# Antibody substitutions against a Bifidobacterium prophage methyltransferase

The target is the prophage L54a N-6-adenine-methyltransferase family protein from Bifidobacterium.

Target sequence (residues unprefixed): MGGGRTVFCNPPYGKAIAEWVRKCSAEASRKDTLVVMLLPARTDTRWFQQFILNRAEVRFLKGRLRFETNGIPGGPAPFPSMIVVMRTGER

Starting antibody Fv (heavy chain H:, light chain L:, each numbered sequentially): VH: QVQLVQSGAEVKKPGSSVKVSCKASGYNFTNGLLSWVRQAPGQGLEYLGYILPFFGTANYNDKFKGRVTITADKSTSTAYMELSSLRSEDTAVYYCARDTDQMGQYDTYVWGQGTMVTVSS VL: DVVMTQSPLSLPVTLGQPASISCRSSQSLLNEMGQIALYWFQQRPGQSPRRLIYKASNRDSGVPDRFSGSGSGTDFTLKISRVEAEDVGVYYCMQDVQSPDTFGQGTKLEIK

A model of the two together, with the target as the first chain:
Amino acid sequence: MGGGRTVFCNPPYGKAIAEWVRKCSAEASRKDTLVVMLLPARTDTRWFQQFILNRAEVRFLKGRLRFETNGIPGGPAPFPSMIVVMRTGER
Amino acid sequence: QVQLVQSGAEVKKPGSSVKVSCKASGYNFTNGLLSWVRQAPGQGLEYLGYILPFFGTANYNDKFKGRVTITADKSTSTAYMELSSLRSEDTAVYYCARDTDQMGQYDTYVWGQGTMVTVSS
Amino acid sequence: DVVMTQSPLSLPVTLGQPASISCRSSQSLLNEMGQIALYWFQQRPGQSPRRLIYKASNRDSGVPDRFSGSGSGTDFTLKISRVEAEDVGVYYCMQDVQSPDTFGQGTKLEIK
Repeated sequence: MGGGRTVFCNPPYGKAIAEWVRKCSAEASRKDTLVVMLLPARTDTRWFQQFILNRAEVRFLKGRLRFETNGIPGGPAPFPSMIVVMRTGER
Repeated sequence: QVQLVQSGAEVKKPGSSVKVSCKASGYNFTNGLLSWVRQAPGQGLEYLGYILPFFGTANYNDKFKGRVTITADKSTSTAYMELSSLRSEDTAVYYCARDTDQMGQYDTYVWGQGTMVTVSS
Repeated sequence: DVVMTQSPLSLPVTLGQPASISCRSSQSLLNEMGQIALYWFQQRPGQSPRRLIYKASNRDSGVPDRFSGSGSGTDFTLKISRVEAEDVGVYYCMQDVQSPDTFGQGTKLEIK
């Protein structure tokens, strides 16, 4: 292992989502740290504009995810999803 | 089954502190947040704050700033709420609650059984 | 803080009849995610609260379909289409659009 670490984060999408994004962005500022998040693709939010836009790599997912509750799949999410990759370095 | 089990009832003197535990099971403890809510006898619900166990960081209702400390121990899947400088008006049932809100898939707002804290001289 | 105002505070109802509880917020509960951050809880006598409704209108798993939530903006309603004996308790609305979370005063539902 080259001394780097990867943090994977699938936060709840409730009231604390902005704090999760902020904390993960701060964690990614640590040397040799890569943070990968699964987030709703809400580009109009302050947390996206502040911490993701022009600061992180974003990959939008095709279709709608189905999240499970107690092992039982639900209906499709009411939003599209994105994978956000945060790392120390260049834009 | 998601379950939150709290520590037992406590009787405390004014000016002391109390530390209530909340042990989580049936889910990944670092997934989501865990909140603390209290209810004085015959009264409504009052929010204290929450912790993000993943980060170990807490957010507090300003009303209790400086008196409440919320922590978590990932190794035991246990959250703690400590309230200091106790007063008689802090007599209440204290609840922990888990909130994981993923749209379309709501992994319920599960409550602990409550812990009665009585502050009396 | 967002102020949550419930009415009525006491609600005697005849078994089998409908019940309606109002909750009004001091500001919009629509968050920047487009979600209505309004929740309803039921607390039966001697028990912990239980969530009934999330995001204004969605029933939690295991909640009977006689419970329904509606509303938007600042005005919200919980309805029970036919009150049963086990519905006795106190009902709270709650918001989490803005910290701190705040609850309404509670509505005590009783069988008359």

Nothing here has been assayed; all structures and effects on binding are a model's predictions.

## Around target P12 to W20, T69 and R42

In the starting design, the first baseline, H:G32 grazes P12 and W20, and L:Q35 hydrogen-bonds to the Y13 backbone. Is the H:G32A/L:Q35E mutant a stronger binder or a weaker one?

Prediction: A much weaker one. No reliable binding geometry emerges. The added methyl group may lack room, or the new charge may suit the Y13 backbone poorly.

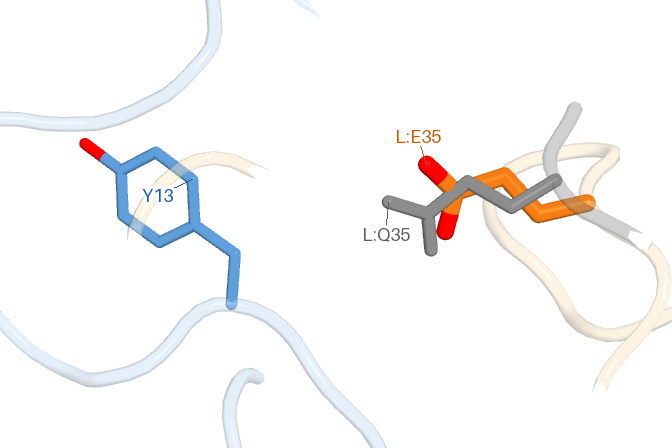
L:Q35E beside Y13, with the old side chain gray, the new one orange and target residues blue. These views use one predicted model apiece and draw its polar contacts as dashes; the description keeps to bonds found in a majority of the models.

H:G32I/H:Q105H replaces the same glycine, along with a glutamine that rests on F67 and hydrogen-bonds to T69. True or false: this mutant and the baseline bind about equally?

Prediction: False; the mutant binds far worse. Its contacts are uncertain. Both mutants that enlarge H:G32 fare badly, suggesting tight space, although each carries a second substitution.

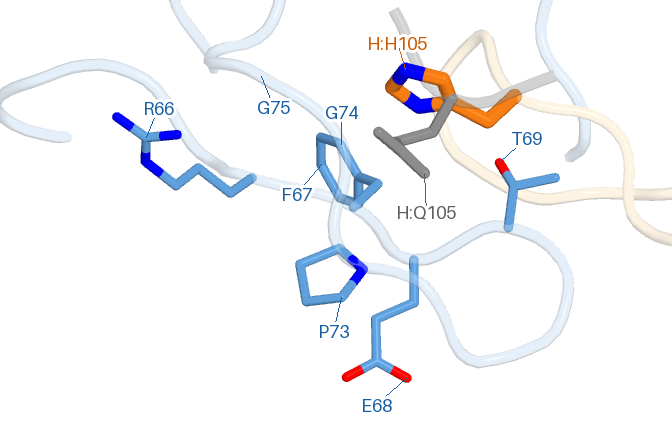
H:Q105H with target R66 to T69 and P73 to G75.

L:G34 makes only glancing contact with R42. Does L:G34V improve binding?

Prediction: No, it makes binding worse. The mutant cannot be placed with confidence, but valine plausibly adds branched, nonpolar bulk that offers nothing to arginine's charge.

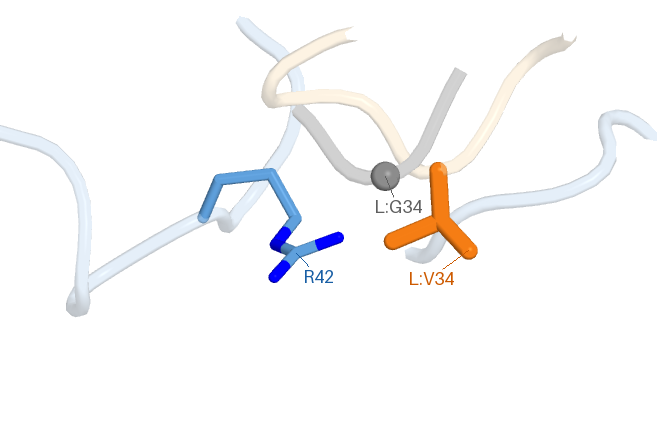
L:G34V beside target R42.

H:Y50 lies against K15 and hydrogen-bonds to E19. Could H:Y50R weaken the interaction?

Prediction: Yes, it likely weakens it greatly. The bound arrangement is unresolved. Arginine could in principle pair with E19, but losing the ring and bringing positive charge near K15 may cost more.

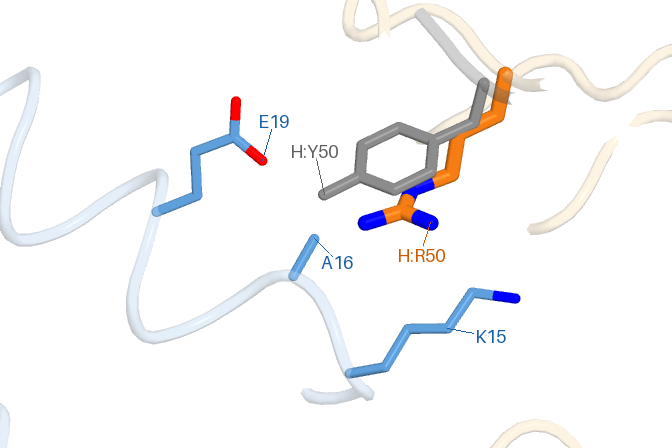
H:Y50R with target K15, A16 and E19.

H:L33 also sits against K15. Which better describes H:L33F: stronger than the baseline, or weaker?

Prediction: Much weaker. No dependable pose is found. Both side chains are hydrophobic, so the difficulty is probably fitting a larger, rigid ring beside K15.

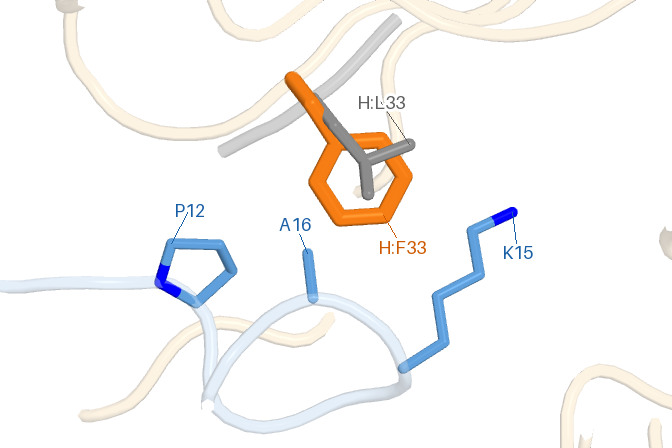
H:L33F with target P12, K15 and A16.

H:T57S/L:E32D shortens two side chains. H:T57 touches K23, while L:E32 contacts T45, forms a salt bridge with R46, and hydrogen-bonds to the R46 backbone and, through its own backbone, to R42. Is it true that binding stays about equal?

Prediction: No; the mutant binds worse. Its contacts cannot be assigned. Aspartate keeps the charge but may fall short of R46, and serine's missing methyl group could also matter.

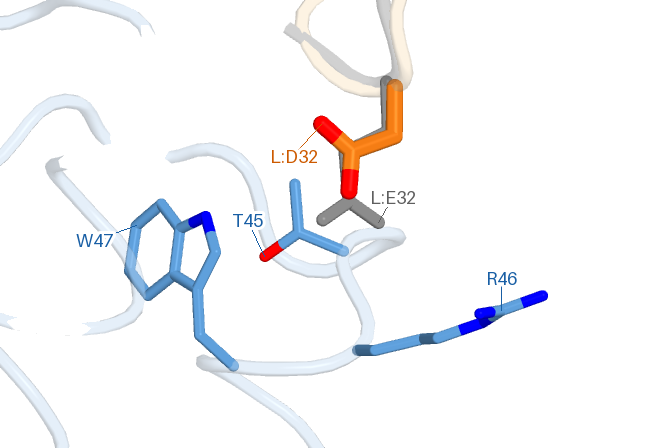
L:E32D with target T45, R46 and W47.

## The heavy-chain loops at target F8 to N10, W20 and F67 to G75

H:N31 only brushes N10, and H:M103 only brushes F67. Does H:N31Q/H:M103I improve binding?

Prediction: Yes, and this mutant becomes the baseline. H:Q31 hydrogen-bonds to the backbone of F8 and N10 and nestles against C9 and W20, probably thanks to its extra methylene. H:I103 lightly touches N10 and F67. Elsewhere, H:L52 gains contact with A16 and H:Q102 bonds to the N10 backbone, while L:E32 loses its backbone bond to R42. This comparison alone cannot divide the credit.

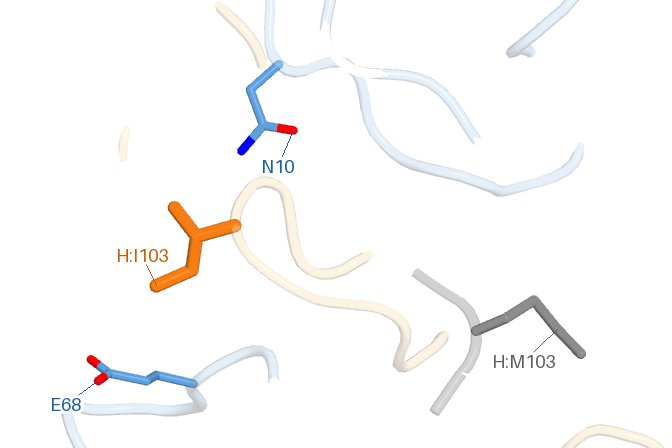
H:M103I with target N10 and E68.

H:F55 covers W20 and K23, while H:Y106 leans on T69 and hydrogen-bonds to the G75 backbone. Could H:F55S/H:Y106T weaken the interaction?

Prediction: Yes, it likely weakens it severely. No trustworthy complex results. Stripping hydrophobic cover from W20 is a plausible cause, but two aromatic rings disappear together.

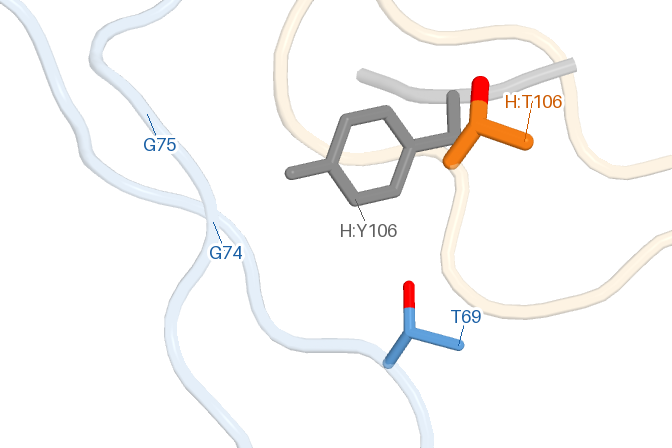
H:Y106T overlaid on the baseline pose, with target T69, G74 and G75.

H:Q31L/H:D107S replaces the glutamine bonded to F8 and N10 and an aspartate with no persistent target contact. Is the mutant a stronger binder or a weaker one?

Prediction: A far weaker one. Its placement is uncertain. Leucine's side chain cannot form glutamine's hydrogen bonds, though H:D107S might also disturb the CDR-H3 loop.

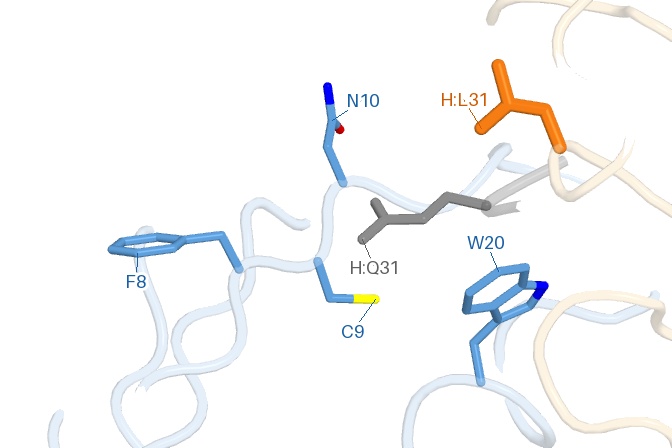
H:Q31L with target F8, C9, N10 and W20.

H:Q31N shortens the side chain that engages F8 to N10 and W20, leaving H:I103 in place. True or false: mutant and baseline bind about equally?

Prediction: False; the mutant binds worse. Asparagine holds no lasting target contact, although H:D101 gains a backbone bond with Y13. This isolates a contribution from H:Q31: the same amide on a shorter arm apparently cannot reach.

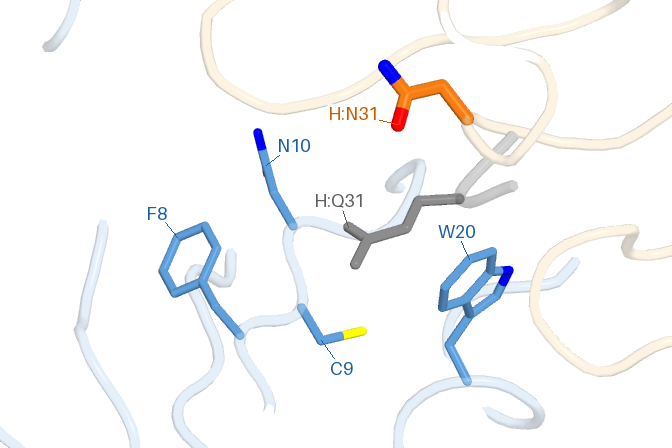
H:Q31N with target F8, C9, N10 and W20.

## CDR-L1 at target R42 and CDR-H3 along R66 to T69

L:G34D puts a carboxylate where glycine just skims R42. Does it improve binding?

Prediction: Yes, and L:G34D joins the baseline. The aspartate forms a salt bridge with R42, and H:D101 gains a backbone bond with Y13. The attraction seems to outweigh repulsion from nearby D44. Given valine's result, charge probably matters more here than filling space.

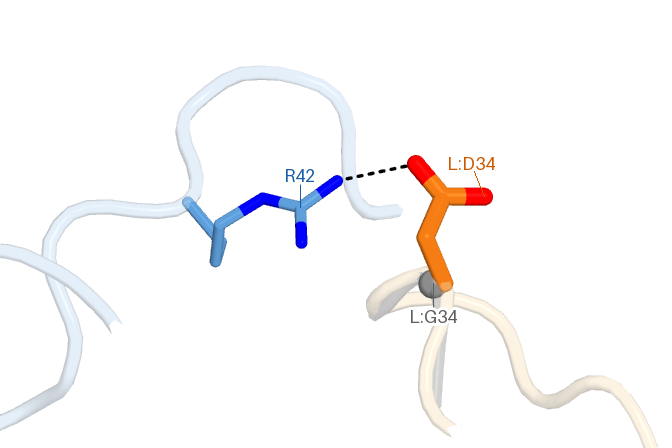
L:G34D beside target R42.

H:Y106 touches T69 and pairs backbone to backbone with E68. L:M33 lies against P40 and R42, and its backbone hydrogen-bonds to R42. Could H:Y106F/L:M33W weaken the interaction?

Prediction: Yes, likely by a wide margin. The new contacts are unclear. Bulky tryptophan may not fit where flexible methionine does, but the lost tyrosine hydroxyl cannot be ruled out.

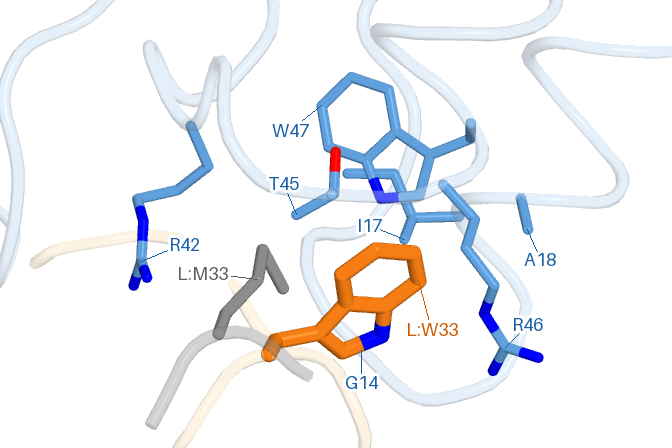
L:M33W overlaid on the baseline pose, with target residues including I17, R42, R46 and W47.

H:Y106P swaps that tyrosine, with its E68 and T69 contacts, for proline. Which better describes the mutant: a stronger binder or a weaker one?

Prediction: A stronger binder, carried forward as the baseline. Proline scarcely contacts E68 and T69, but H:G104 gains a backbone-to-backbone bond with R66 and H:D101 settles against Y13, while H:T100 leaves P12. Proline restricts backbone rotation, so it may help by shaping the loop for its neighbors.

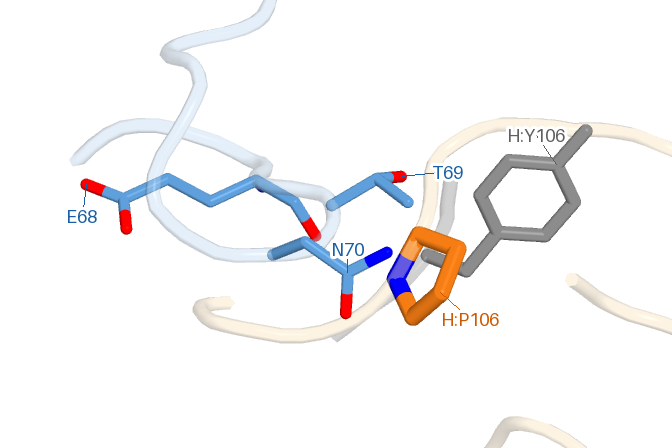
H:Y106P with target E68, T69 and N70.

## Side chains facing target W20, R46 and F67

H:Q31Y puts an aromatic ring where glutamine bonds to F8 and N10 and touches C9 and W20. True or false: binding stays about equal?

Prediction: False; the mutant binds far worse. Tyrosine keeps only the F8 bond and the W20 contact. H:Q102 gains a bond to the N10 backbone, but H:G104 and H:Q105 lose their backbone bonds with R66 and E68, and H:D107 leaves F67. The ring may shift the antibody enough to loosen CDR-H3.

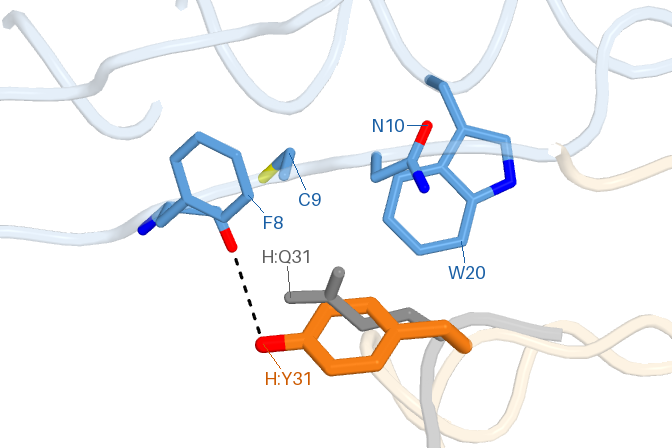
H:Q31Y with target F8, C9, N10 and W20.

L:E32 touches T45 and holds R46 through both a salt bridge and a hydrogen bond to its backbone. Does L:E32H improve binding?

Prediction: No, it makes binding much worse. Histidine trades those contacts for a hydrogen bond to W47, and H:T57 loses a bond to E19. Together with the aspartate double mutant, this suggests that R46 favors negative charge, perhaps at glutamate's length.

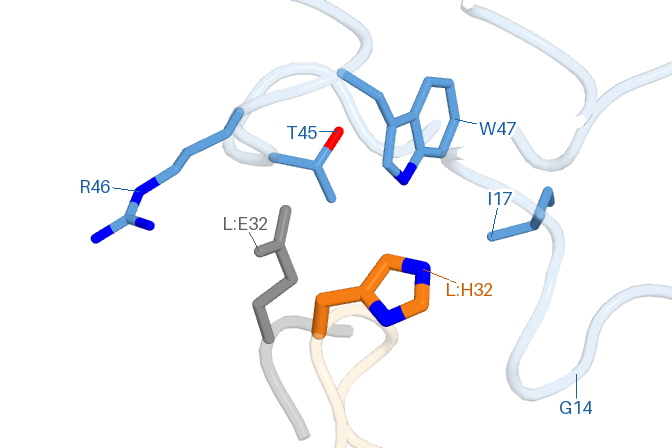
L:E32H with target G14, I17, T45, R46 and W47.

H:Q31L, now on its own, removes the amide bonded to the backbone of F8 and N10. Could it weaken the interaction?

Prediction: Yes, it likely weakens it sharply. Leucine finds no stable contact, and packing is lost between H:F54 and V7, H:D101 and Y13, and H:I103 and L38. New hydrogen bonds from H:Q102 to N10 and L:E32 to R42 do not compensate. Similar size is apparently insufficient where the target backbone needs a polar partner.

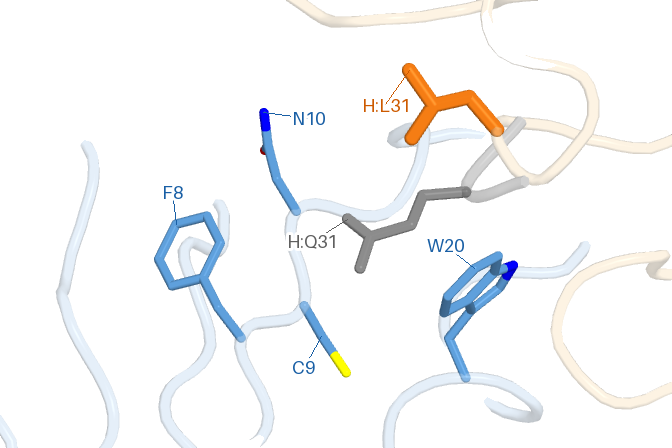
H:Q31L with target F8, C9, N10 and W20.

In this baseline, H:D107 rests against F67. Is H:D107V a stronger binder or a weaker one?

Prediction: Neither; it binds about equivalently, and the baseline keeps aspartate. Valine also rests against F67, so this contact seems not to depend on charge.

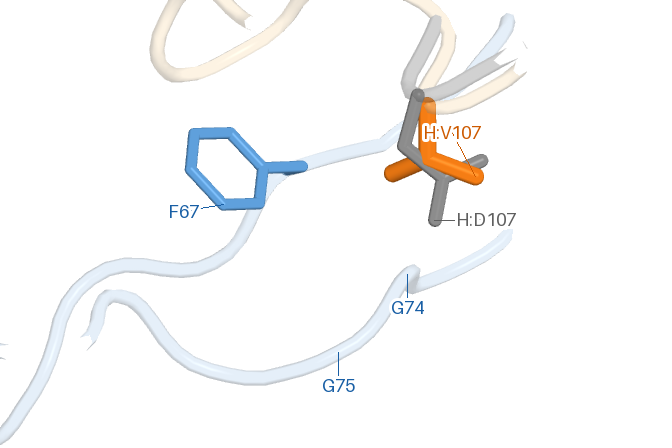
H:D107V with target F67, G74 and G75.

## The whole interface

The best design carries H:N31Q/H:M103I/H:Y106P/L:G34D. It is predicted to bind far better than the starting design, with moderate confidence in the modelled interface.

Its sequence: VH: QVQLVQSGAEVKKPGSSVKVSCKASGYNFTQGLLSWVRQAPGQGLEYLGYILPFFGTANYNDKFKGRVTITADKSTSTAYMELSSLRSEDTAVYYCARDTDQIGQPDTYVWGQGTMVTVSS VL: DVVMTQSPLSLPVTLGQPASISCRSSQSLLNEMDQIALYWFQQRPGQSPRRLIYKASNRDSGVPDRFSGSGSGTDFTLKISRVEAEDVGVYYCMQDVQSPDTFGQGTKLEIK

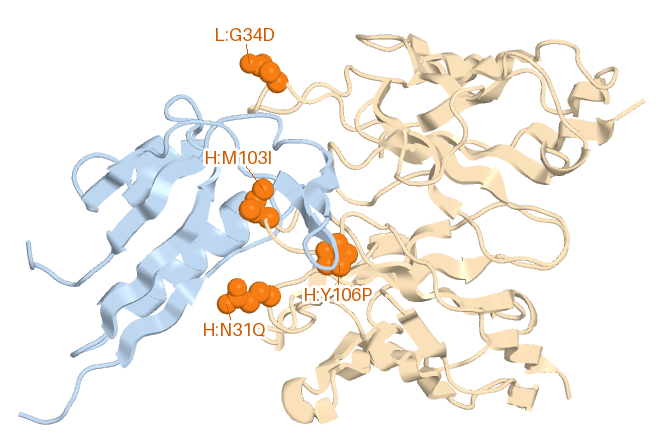
The final complex, with the target pale blue, the binder pale orange and side chains that differ from the start as orange spheres.

Around W20, the predictions favor H:Q31, whose amide reaches the backbone of F8 and N10; shorter, nonpolar and aromatic replacements all do worse. Hydrophobic H:L52, H:F54 and H:F55 complete that patch. K15 is held by H:L33, H:Y47, H:Y50 and the acidic L:D96 and L:D101.

At R42 and R46, they favor carboxylates, L:D34 and L:E32, with flexible L:M33 between them. In CDR-H3 they favor H:P106, in a loop that pairs its backbone with R66 and E68. That loop sets H:I103 among Y13, L38, L65, F67 and A77, although isoleucine's own contribution is never isolated. H:D107 tolerates valine.

The predictions argue against an aromatic ring replacing H:L33, arginine replacing H:Y50, histidine replacing L:E32 and valine in place of L:D34. Less certainly, because the evidence comes from paired substitutions, they also discourage enlarging H:G32 or L:M33 and shrinking H:F55 or L:E32.